Improving a Nanobody Against the Flagellar Secretion Chaperone FliS

Target, FliS from Rhodospirillales: MAMDATPLRSEELLSLPPSRLVVTLYDETIGALRASIQAIHRKDIEARCNAVNSASELLATLYLCLDHEQGGEVADNLGRLYSFLIPRLQRINVYNDVETAEDAIRLLLPLRDSWHELDRQIEAGSPVSPAA
Starting binder, a nanobody: QVKLQESGGGLVQPGGSLRLSCASSVPIFVLLAMGWYRQAPGKQRELVAGIIFARRTGYADSVKGRFTISRDDAKNTVFLQMNSLTTEDTAVYYCNAARLRGGKVTQYWGQGTQVTVSS

A model of the two together, with the target as the first chain:
Amino acid sequence: MAMDATPLRSEELLSLPPSRLVVTLYDETIGALRASIQAIHRKDIEARCNAVNSASELLATLYLCLDHEQGGEVADNLGRLYSFLIPRLQRINVYNDVETAEDAIRLLLPLRDSWHELDRQIEAGSPVSPAA
Amino acid sequence: QVKLQESGGGLVQPGGSLRLSCASSVPIFVLLAMGWYRQAPGKQRELVAGIIFARRTGYADSVKGRFTISRDDAKNTVFLQMNSLTTEDTAVYYCNAARLRGGKVTQYWGQGTQVTVSS
């Protein structure tokens, strides 16, 4: 991925279409989980803890942003997933549990890809609306 | 629906300070992004400062070091502290927020507040 080692600056994120922000949240969450794995291999406790904290905060952001009133079963399923993952990430800190981080990535990647495909379809199928 | 209400604009001398407020009808932590844009007469609207993912801040180069964005979660309010103002900062300042709803992101704008920096 072209930007996998360097997250976008906040100014750059503010310039993207807002639909891209959800994909960015997923990418940063997955990136933080990958960073926790690398930190475990390096025996870097501070980096591991920072990465797990970042992943947890990003997942909490996704959870809090869910609109259950209008999202139906999909929003409920995502809420169950996020509420399952958030407390489970502590196993990474307590046990240096690479498998928990890898499992979380496996669950999040297909969702990230689904959001990315939806964002791509919106750009391709719906010309940019007049400025509001 | 998110409603945004700006306040704190006015007339100030060069070198002075102002603090803008944007009250949100929803808690700040449910918003993907929230921030300030400005538009001077005859110019395009431009980013001034923003908070992304409830914690990361960004600033336009022209205001770095002079302006500070902050939040008060108990009041659902975001602030823009503007110090060392110059006449080039004269503009209408708009609050903006982005929220995820039903699988898409929607933007909301306030009505704007005038800031005038003049001797």

FliS is the chaperone that holds flagellin subunits before their export. The surface considered here is mostly helical. Leu13, Leu14, Leu21, Val22, Leu25, Leu58, Leu64 and Cys65 offer it greasy ground, as do Val74, Leu78, Leu111, Trp115 and Leu118, while Arg9, Glu11, Glu28, Glu57, Asp67 and Gln70 add charge and polarity. Every structure and every binding outcome below is computed by a structure prediction model that scores the interface; none is measured. Binder residues are numbered sequentially along the chain. The starting design has no reliable predicted placement on FliS, so its contacts cannot be assigned.

What is the binding verdict on Phe53→Met + Gly58→Asp? Both binder residues sit in CDR2, and what they touch is unresolved. Met keeps position 53 nonpolar but removes the ring; Asp gives position 58 a side chain and a negative charge.
Prediction: Unfavorable, with weaker binding. The new placement is equally uncertain. Losing the aromatic ring may matter, but the two changes cannot be separated, and the best design so far stays as it was.

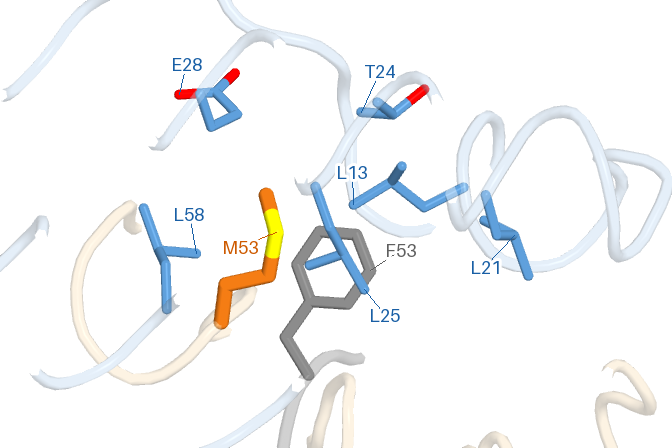
Modelled close-up of Phe53→Met, with the old side chain gray, the new one orange and target residues Leu13, Leu21, Thr24, Leu25, Glu28 and Leu58 blue. Throughout, dashed lines are the polar contacts of just the one model drawn; the text counts only contacts that most of the models share.

Does Ala33→Gly + Phe53→Ile compromise recognition of the target? Ala33 is in CDR1 and Phe53 in CDR2, again without assignable contacts. The first substitution removes a methyl group; the second replaces a ring with a smaller branched chain.
Prediction: Yes, recognition is compromised. No contacts can be read for the new residues either. Both substitutions trim nonpolar bulk, a plausible but unproven reason. Neither is kept.

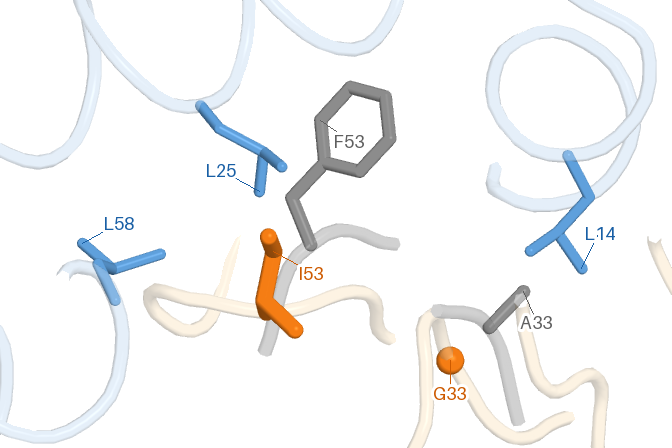
Modelled close-up of Phe53→Ile and Ala33→Gly, the old binder laid onto the new pose, with target residues Leu14, Leu25 and Leu58.

Does Ile52→Leu reduce the binder's affinity for the target? Ile52 lies in CDR2, its partners unknown at this stage. Leu has the same size and greasiness but branches at a different point.
Prediction: Yes, it reduces it. With only one substitution, the loss belongs to this position. Side-chain shape may be the cause, though no dependable contacts exist to confirm it. Ile52 remains.

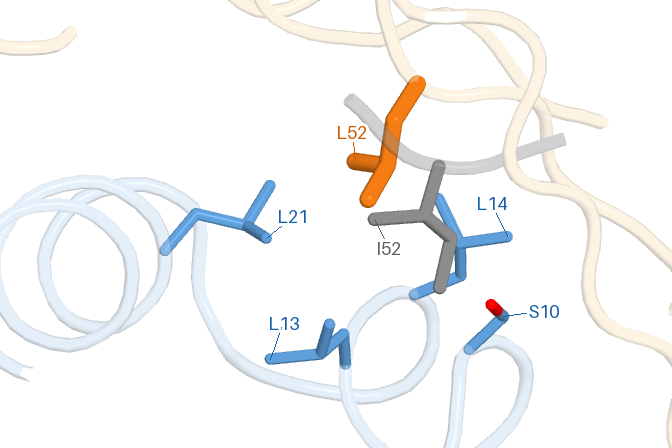
Modelled close-up of Ile52→Leu, with target residues Ser10, Leu13, Leu14 and Leu21.

How would you describe the impact of Tyr59→His + Val105→Phe on binding? Tyr59 is in CDR2 and Val105 in CDR3; neither has a contact that can be trusted. One substitution swaps a phenol for a more polar ring, and the other enlarges a small nonpolar side chain.
Prediction: Negative, most likely. The placement stays unclear, so the cause does too; extra bulk at 105 is one candidate explanation. Both substitutions are dropped.

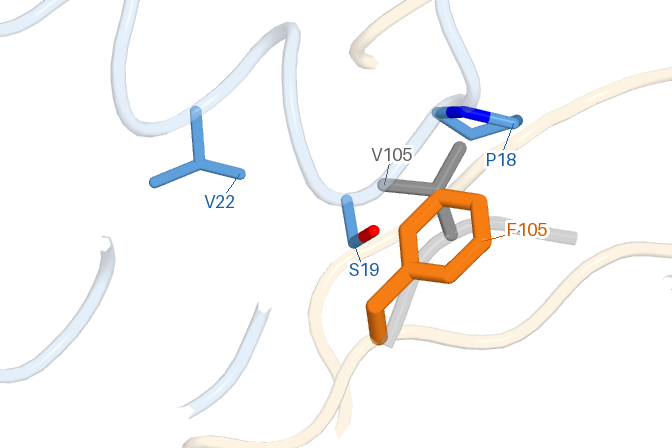
Modelled close-up of Val105→Phe, with target residues Pro18, Ser19 and Val22.

What is the binding verdict on Gly50→Ser? Gly50 opens CDR2 and has no side chain; its surroundings in the complex are undetermined. Ser adds a small polar group.
Prediction: Unfavorable, with weaker binding. This substitution stands alone, so the loss is its own. Gly is unusually flexible and compact, and either property may be needed here, but no contact shows which. Gly50 stays.

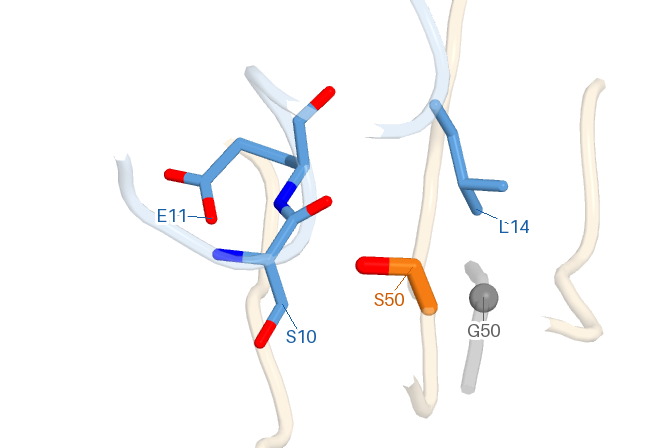
Modelled close-up of Gly50→Ser, with target residues Ser10, Glu11 and Leu14.

Does Phe29→Tyr + Arg56→Lys compromise recognition of the target? Phe29 is in CDR1 and Arg56 in CDR2, their contacts still unassigned. Tyr adds a hydroxyl to the ring; Lys keeps the positive charge but loses the guanidinium group.
Prediction: Yes, recognition is compromised. Both swaps are conservative, and the uncertain pose does not say which one costs more. Neither is carried forward.

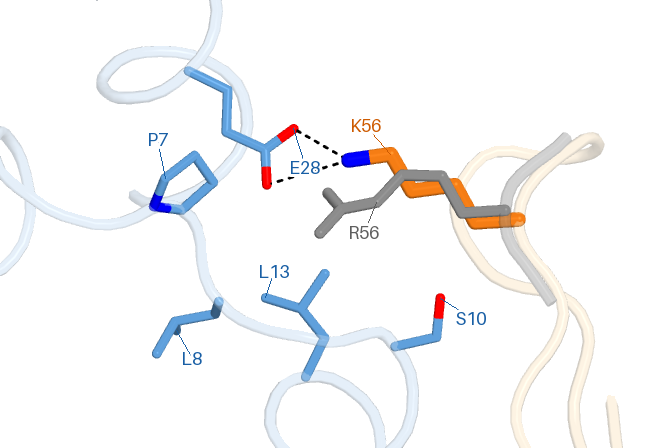
Modelled close-up of Arg56→Lys, with target residues Pro7, Leu8, Ser10, Leu13 and Glu28.

Does Phe53→Tyr + Arg56→Ser reduce the binder's affinity for the target? Both positions are in CDR2, with no contacts established. Tyr keeps the ring at 53, while Ser removes the charge at 56.
Prediction: Yes, it reduces it. The lost positive charge could hurt against a surface containing several acidic residues, but the pair was tested together and no reliable contact settles it. The best design so far is unchanged.

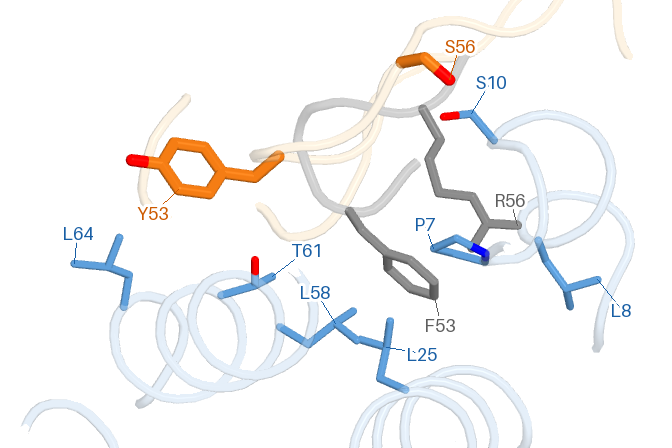
Modelled close-up of Phe53→Tyr and Arg56→Ser, with target residues Pro7, Leu8, Ser10, Leu25, Leu58, Thr61 and Leu64.

How would you describe the impact of Phe53→Asp + Arg55→Phe on binding? These CDR2 residues also lack assigned partners. The candidate puts a negative charge at 53 and a greasy ring at 55 in place of a positive charge.
Prediction: Negative, most likely. Contacts remain unreadable. A charged group is costly to bury against nonpolar residues, which may count against Asp53, though Phe55 could share the blame. Both are rejected.

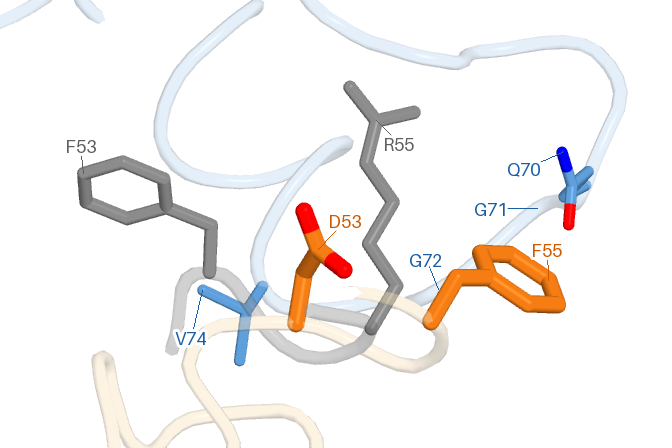
Modelled close-up of Phe53→Asp and Arg55→Phe, the old binder laid onto the new pose, with target residues Gln70, Gly71, Gly72 and Val74.

What is the binding verdict on Ile52→Leu + Arg55→Gly? The CDR2 change at 52 returns, now beside the loss of the whole Arg55 side chain. Neither original residue has a known partner.
Prediction: Unfavorable, with weaker binding. Leu52 was already unfavorable alone, so this result does not show whether Gly55 adds harm. Ile52 and Arg55 are retained.

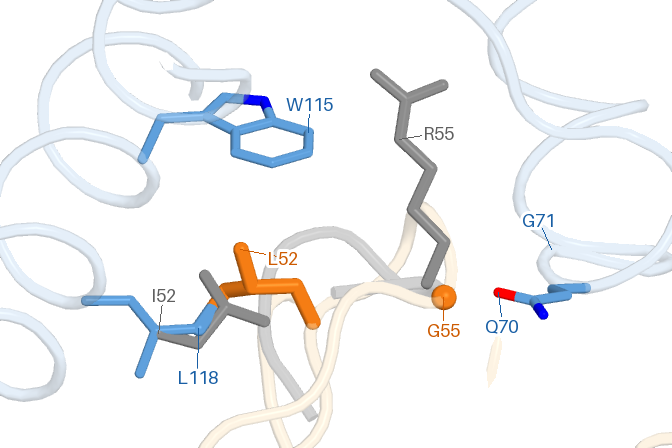
Modelled close-up of Ile52→Leu and Arg55→Gly, the old binder laid onto the new pose, with target residues Gln70, Gly71, Trp115 and Leu118.

Does Tyr59→Val + Arg101→His compromise recognition of the target? Tyr59 is in CDR2 and Arg101 in CDR3, both without trusted contacts. Val is smaller and fully nonpolar; His is a shorter polar ring.
Prediction: No, recognition improves, and by a large margin. Contacts can now be read: His101 hydrogen-bonds to the target's Asp67 and packs against Asp67 and Gln70, whereas Val59 only skims Glu11. His may suit this polar patch, but the share owed to each substitution is unknown. Both are carried forward.

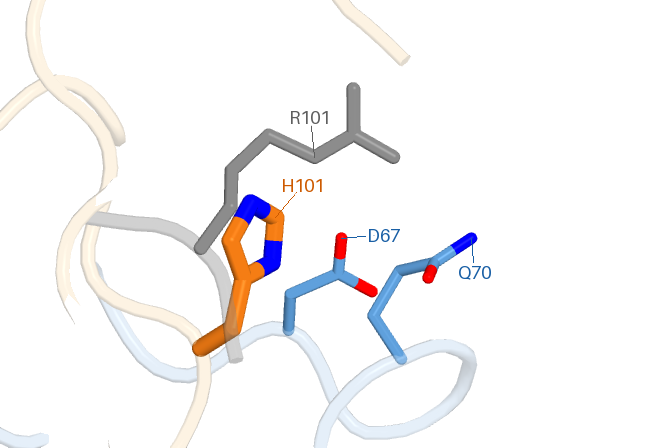
Modelled close-up of Arg101→His, with target residues Asp67 and Gln70.

Does Phe53→Tyr + Gly103→Phe reduce the binder's affinity for the target? In the best design so far, Phe53 of CDR2 packs against Leu13, Leu21, Thr24 and Leu25. Gly103 of CDR3 lies at the fringe of Val74, Trp115 and Leu118.
Prediction: No, it raises it. Tyr53 still packs on Leu13, Leu21 and Leu25, and its side chain hydrogen-bonds to the backbone of Leu21 and Leu25. Phe103 covers Val74, Leu78, Leu111, Ser114 and Trp115, while the binder's Leu32 loses Leu21. Added nonpolar contact and new hydrogen bonds probably both help, in unknown proportion. Both substitutions are kept.

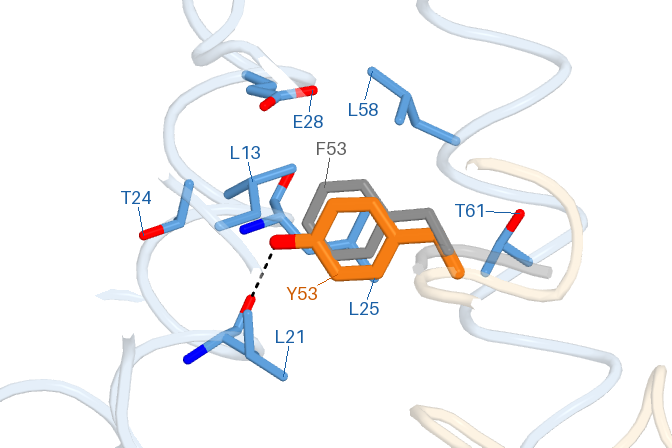
Modelled close-up of Phe53→Tyr, with target residues Leu13, Leu21, Thr24, Leu25, Glu28, Leu58 and Thr61.

How would you describe the impact of Phe29→Ile + Phe103→Trp on binding? Phe29 of CDR1 packs on Leu64, and Phe103 of CDR3 has the contacts just described.
Prediction: Negligible, most likely. Ile29 still packs on Leu64. Trp103 keeps Val74, Ser114 and Trp115, gains Leu118 and loses Leu78 and Leu111. Elsewhere, the binder's Gln1 reaches Gln70, Leu32 reaches Leu21 and Leu100 reaches Val22, but Lys64 loses its salt bridge with Glu11, and Leu100 loses Cys65 and a backbone hydrogen bond with Asp67. Gains and losses seem to offset. Neither substitution is kept.

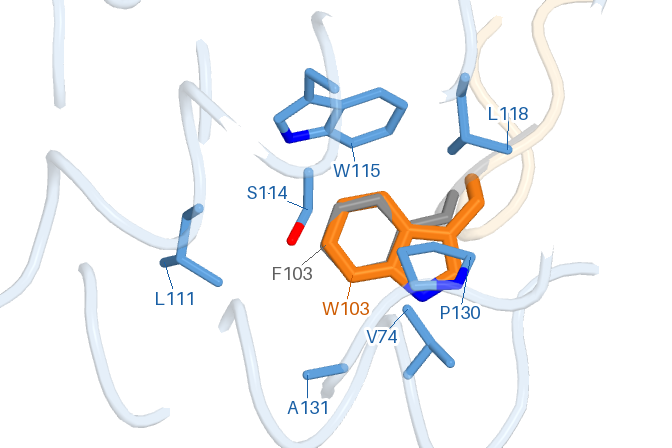
Modelled close-up of Phe103→Trp, with target residues Val74, Leu111, Ser114, Trp115, Leu118, Pro130 and Ala131.

What is the binding verdict on Lys104→Pro? Lys104, in CDR3, makes only marginal contact with Trp115. Pro removes its charge and stiffens the chain.
Prediction: Unfavorable, with weaker binding. Pro104 is just as marginal, now near Leu118. The binder's Phe103 loses Leu111, although Leu32 gains Leu21. A stiffer loop may position its neighbors less well, but these small shifts do not fully explain the loss. Lys104 stays.

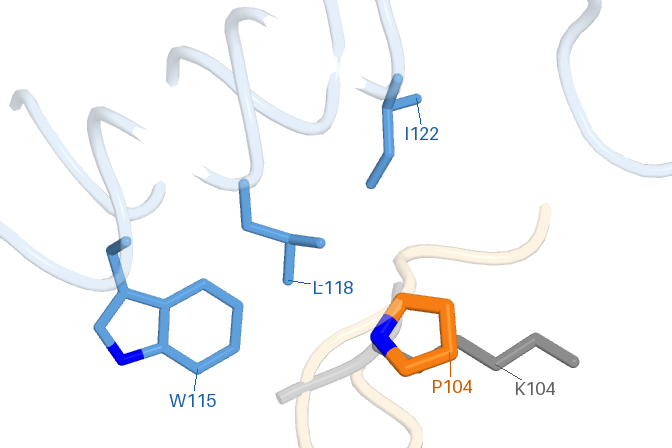
Modelled close-up of Lys104→Pro, with target residues Trp115, Leu118 and Ile122.

Does Leu100→Ile + His101→Ser compromise recognition of the target? Both are in CDR3. Leu100 packs on Cys65 and Trp115 and shares a backbone-to-backbone hydrogen bond with Asp67; His101 hydrogen-bonds to Asp67 and packs on it and Gln70.
Prediction: No, recognition improves. Ile100 packs on Val22, Cys65, Leu66 and Trp115, with backbone hydrogen bonds to Cys65 and Asp67. Ser101 keeps only Gln70. The binder's Arg99 trades its salt bridge with Asp67 for hydrogen bonds to the backbone of Leu64 and Leu66, Arg55 gains one to Thr61, and Phe103 loses Leu78. Broader nonpolar contact at 100 may outweigh what 101 gives up, but the pair is not separated. Both are carried forward.

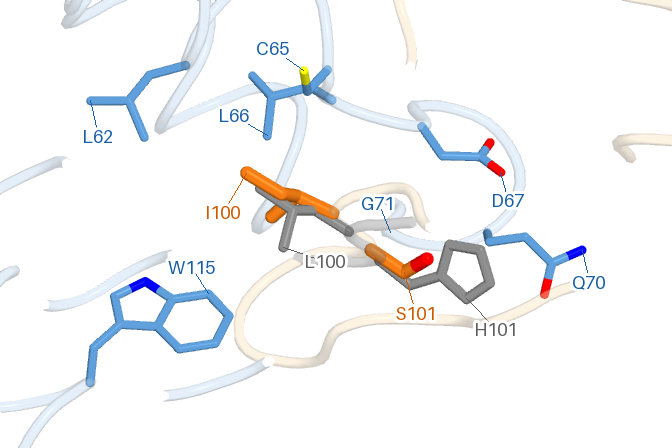
Modelled close-up of Leu100→Ile and His101→Ser, with target residues Leu62, Cys65, Leu66, Asp67, Gln70, Gly71 and Trp115.

Does Thr57→Ile reduce the binder's affinity for the target? Thr57, in CDR2, hydrogen-bonds to Ser10 through its own backbone. Ile exchanges a hydroxyl for nonpolar bulk.
Prediction: No, it raises it. Ile57 itself merely brushes Ser10 and Glu11, and the hydrogen bond is gone. The gains are elsewhere in the binder: Leu32 packs on Leu21, Leu47 packs on Glu11, and the Tyr37 side chain hydrogen-bonds to the backbone of Leu14. Ile52 loses Leu13 and Arg55 loses Thr61. The benefit therefore looks indirect, and its origin is uncertain. Ile57 is kept.

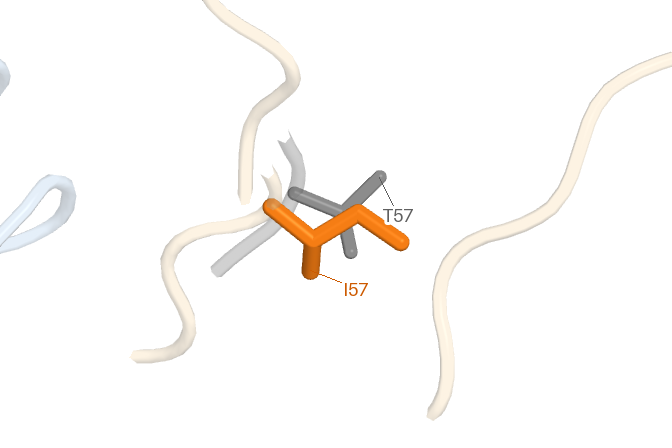
Modelled close-up of Thr57→Ile, with no target residue close enough to be drawn.

How would you describe the impact of Phe103→Ile on binding? Phe103, in CDR3, now packs on Val74, Leu111, Ser114, Trp115 and Leu118. Ile is nonpolar but smaller and has no ring.
Prediction: Negligible, most likely. Ile103 makes only light contact with Val74, Trp115 and Leu118, and the binder's Arg55 loses its salt bridge with Glu57. Those losses would suggest weaker binding, so the contacts do not explain the unchanged result. Phe103 stays.

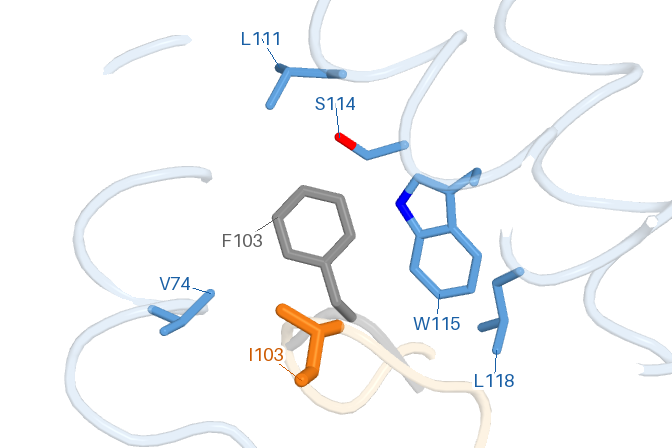
Modelled close-up of Phe103→Ile, with target residues Val74, Leu111, Ser114, Trp115 and Leu118.

The best design overall is the one carrying Tyr53, Ile57, Val59, Ile100, Ser101 and Phe103, and it is predicted to bind far better than the start.
Final binder: QVKLQESGGGLVQPGGSLRLSCASSVPIFVLLAMGWYRQAPGKQRELVAGIIYARRIGVADSVKGRFTISRDDAKNTVFLQMNSLTTEDTAVYYCNAARISGFKVTQYWGQGTQVTVSS

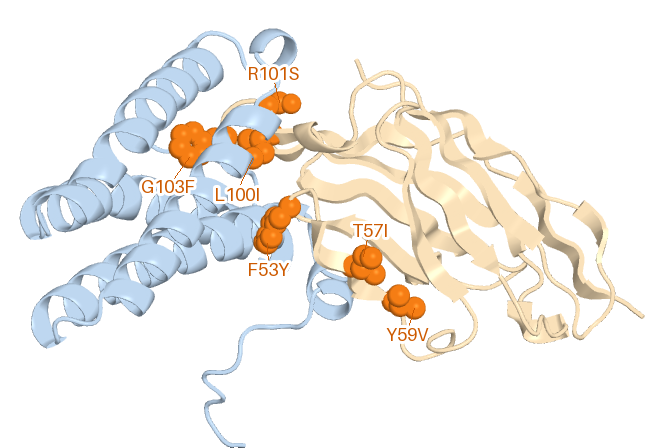
The whole modelled final complex, target pale blue and binder pale orange, with the side chains that differ from the start as orange spheres.

What does this target want from a binder? The predictions favor nonpolar side chains over its leucine-rich helices. At 53, an aromatic residue looks best: Tyr packs on Leu21 and Leu25 and hydrogen-bonds to their backbone, whereas Met, Ile and Asp all appeared in weaker candidates, though always with a partner change. Tyr53 also failed once, beside Ser56, so that failure may owe more to losing Arg56. At 103, Phe covers the patch around Trp115, but Trp and Ile score about the same, so a ring is not clearly required. Ile suits position 100, and a small polar Ser is tolerated at 101, with the caveat that they arrived together.

Charge belongs at the edges. In the final model, Arg55 pairs with Glu57, Arg56 with Glu28, Lys64 with Glu11, and Asp61 with Arg9. Keeping both arginines is the cautious choice, although every test of them included another change. The clearest warnings come from single substitutions: avoid Ser at 50, Leu at 52 and Pro at 104. Ile at 57 is the clearest single gain, even though its own contacts are slight.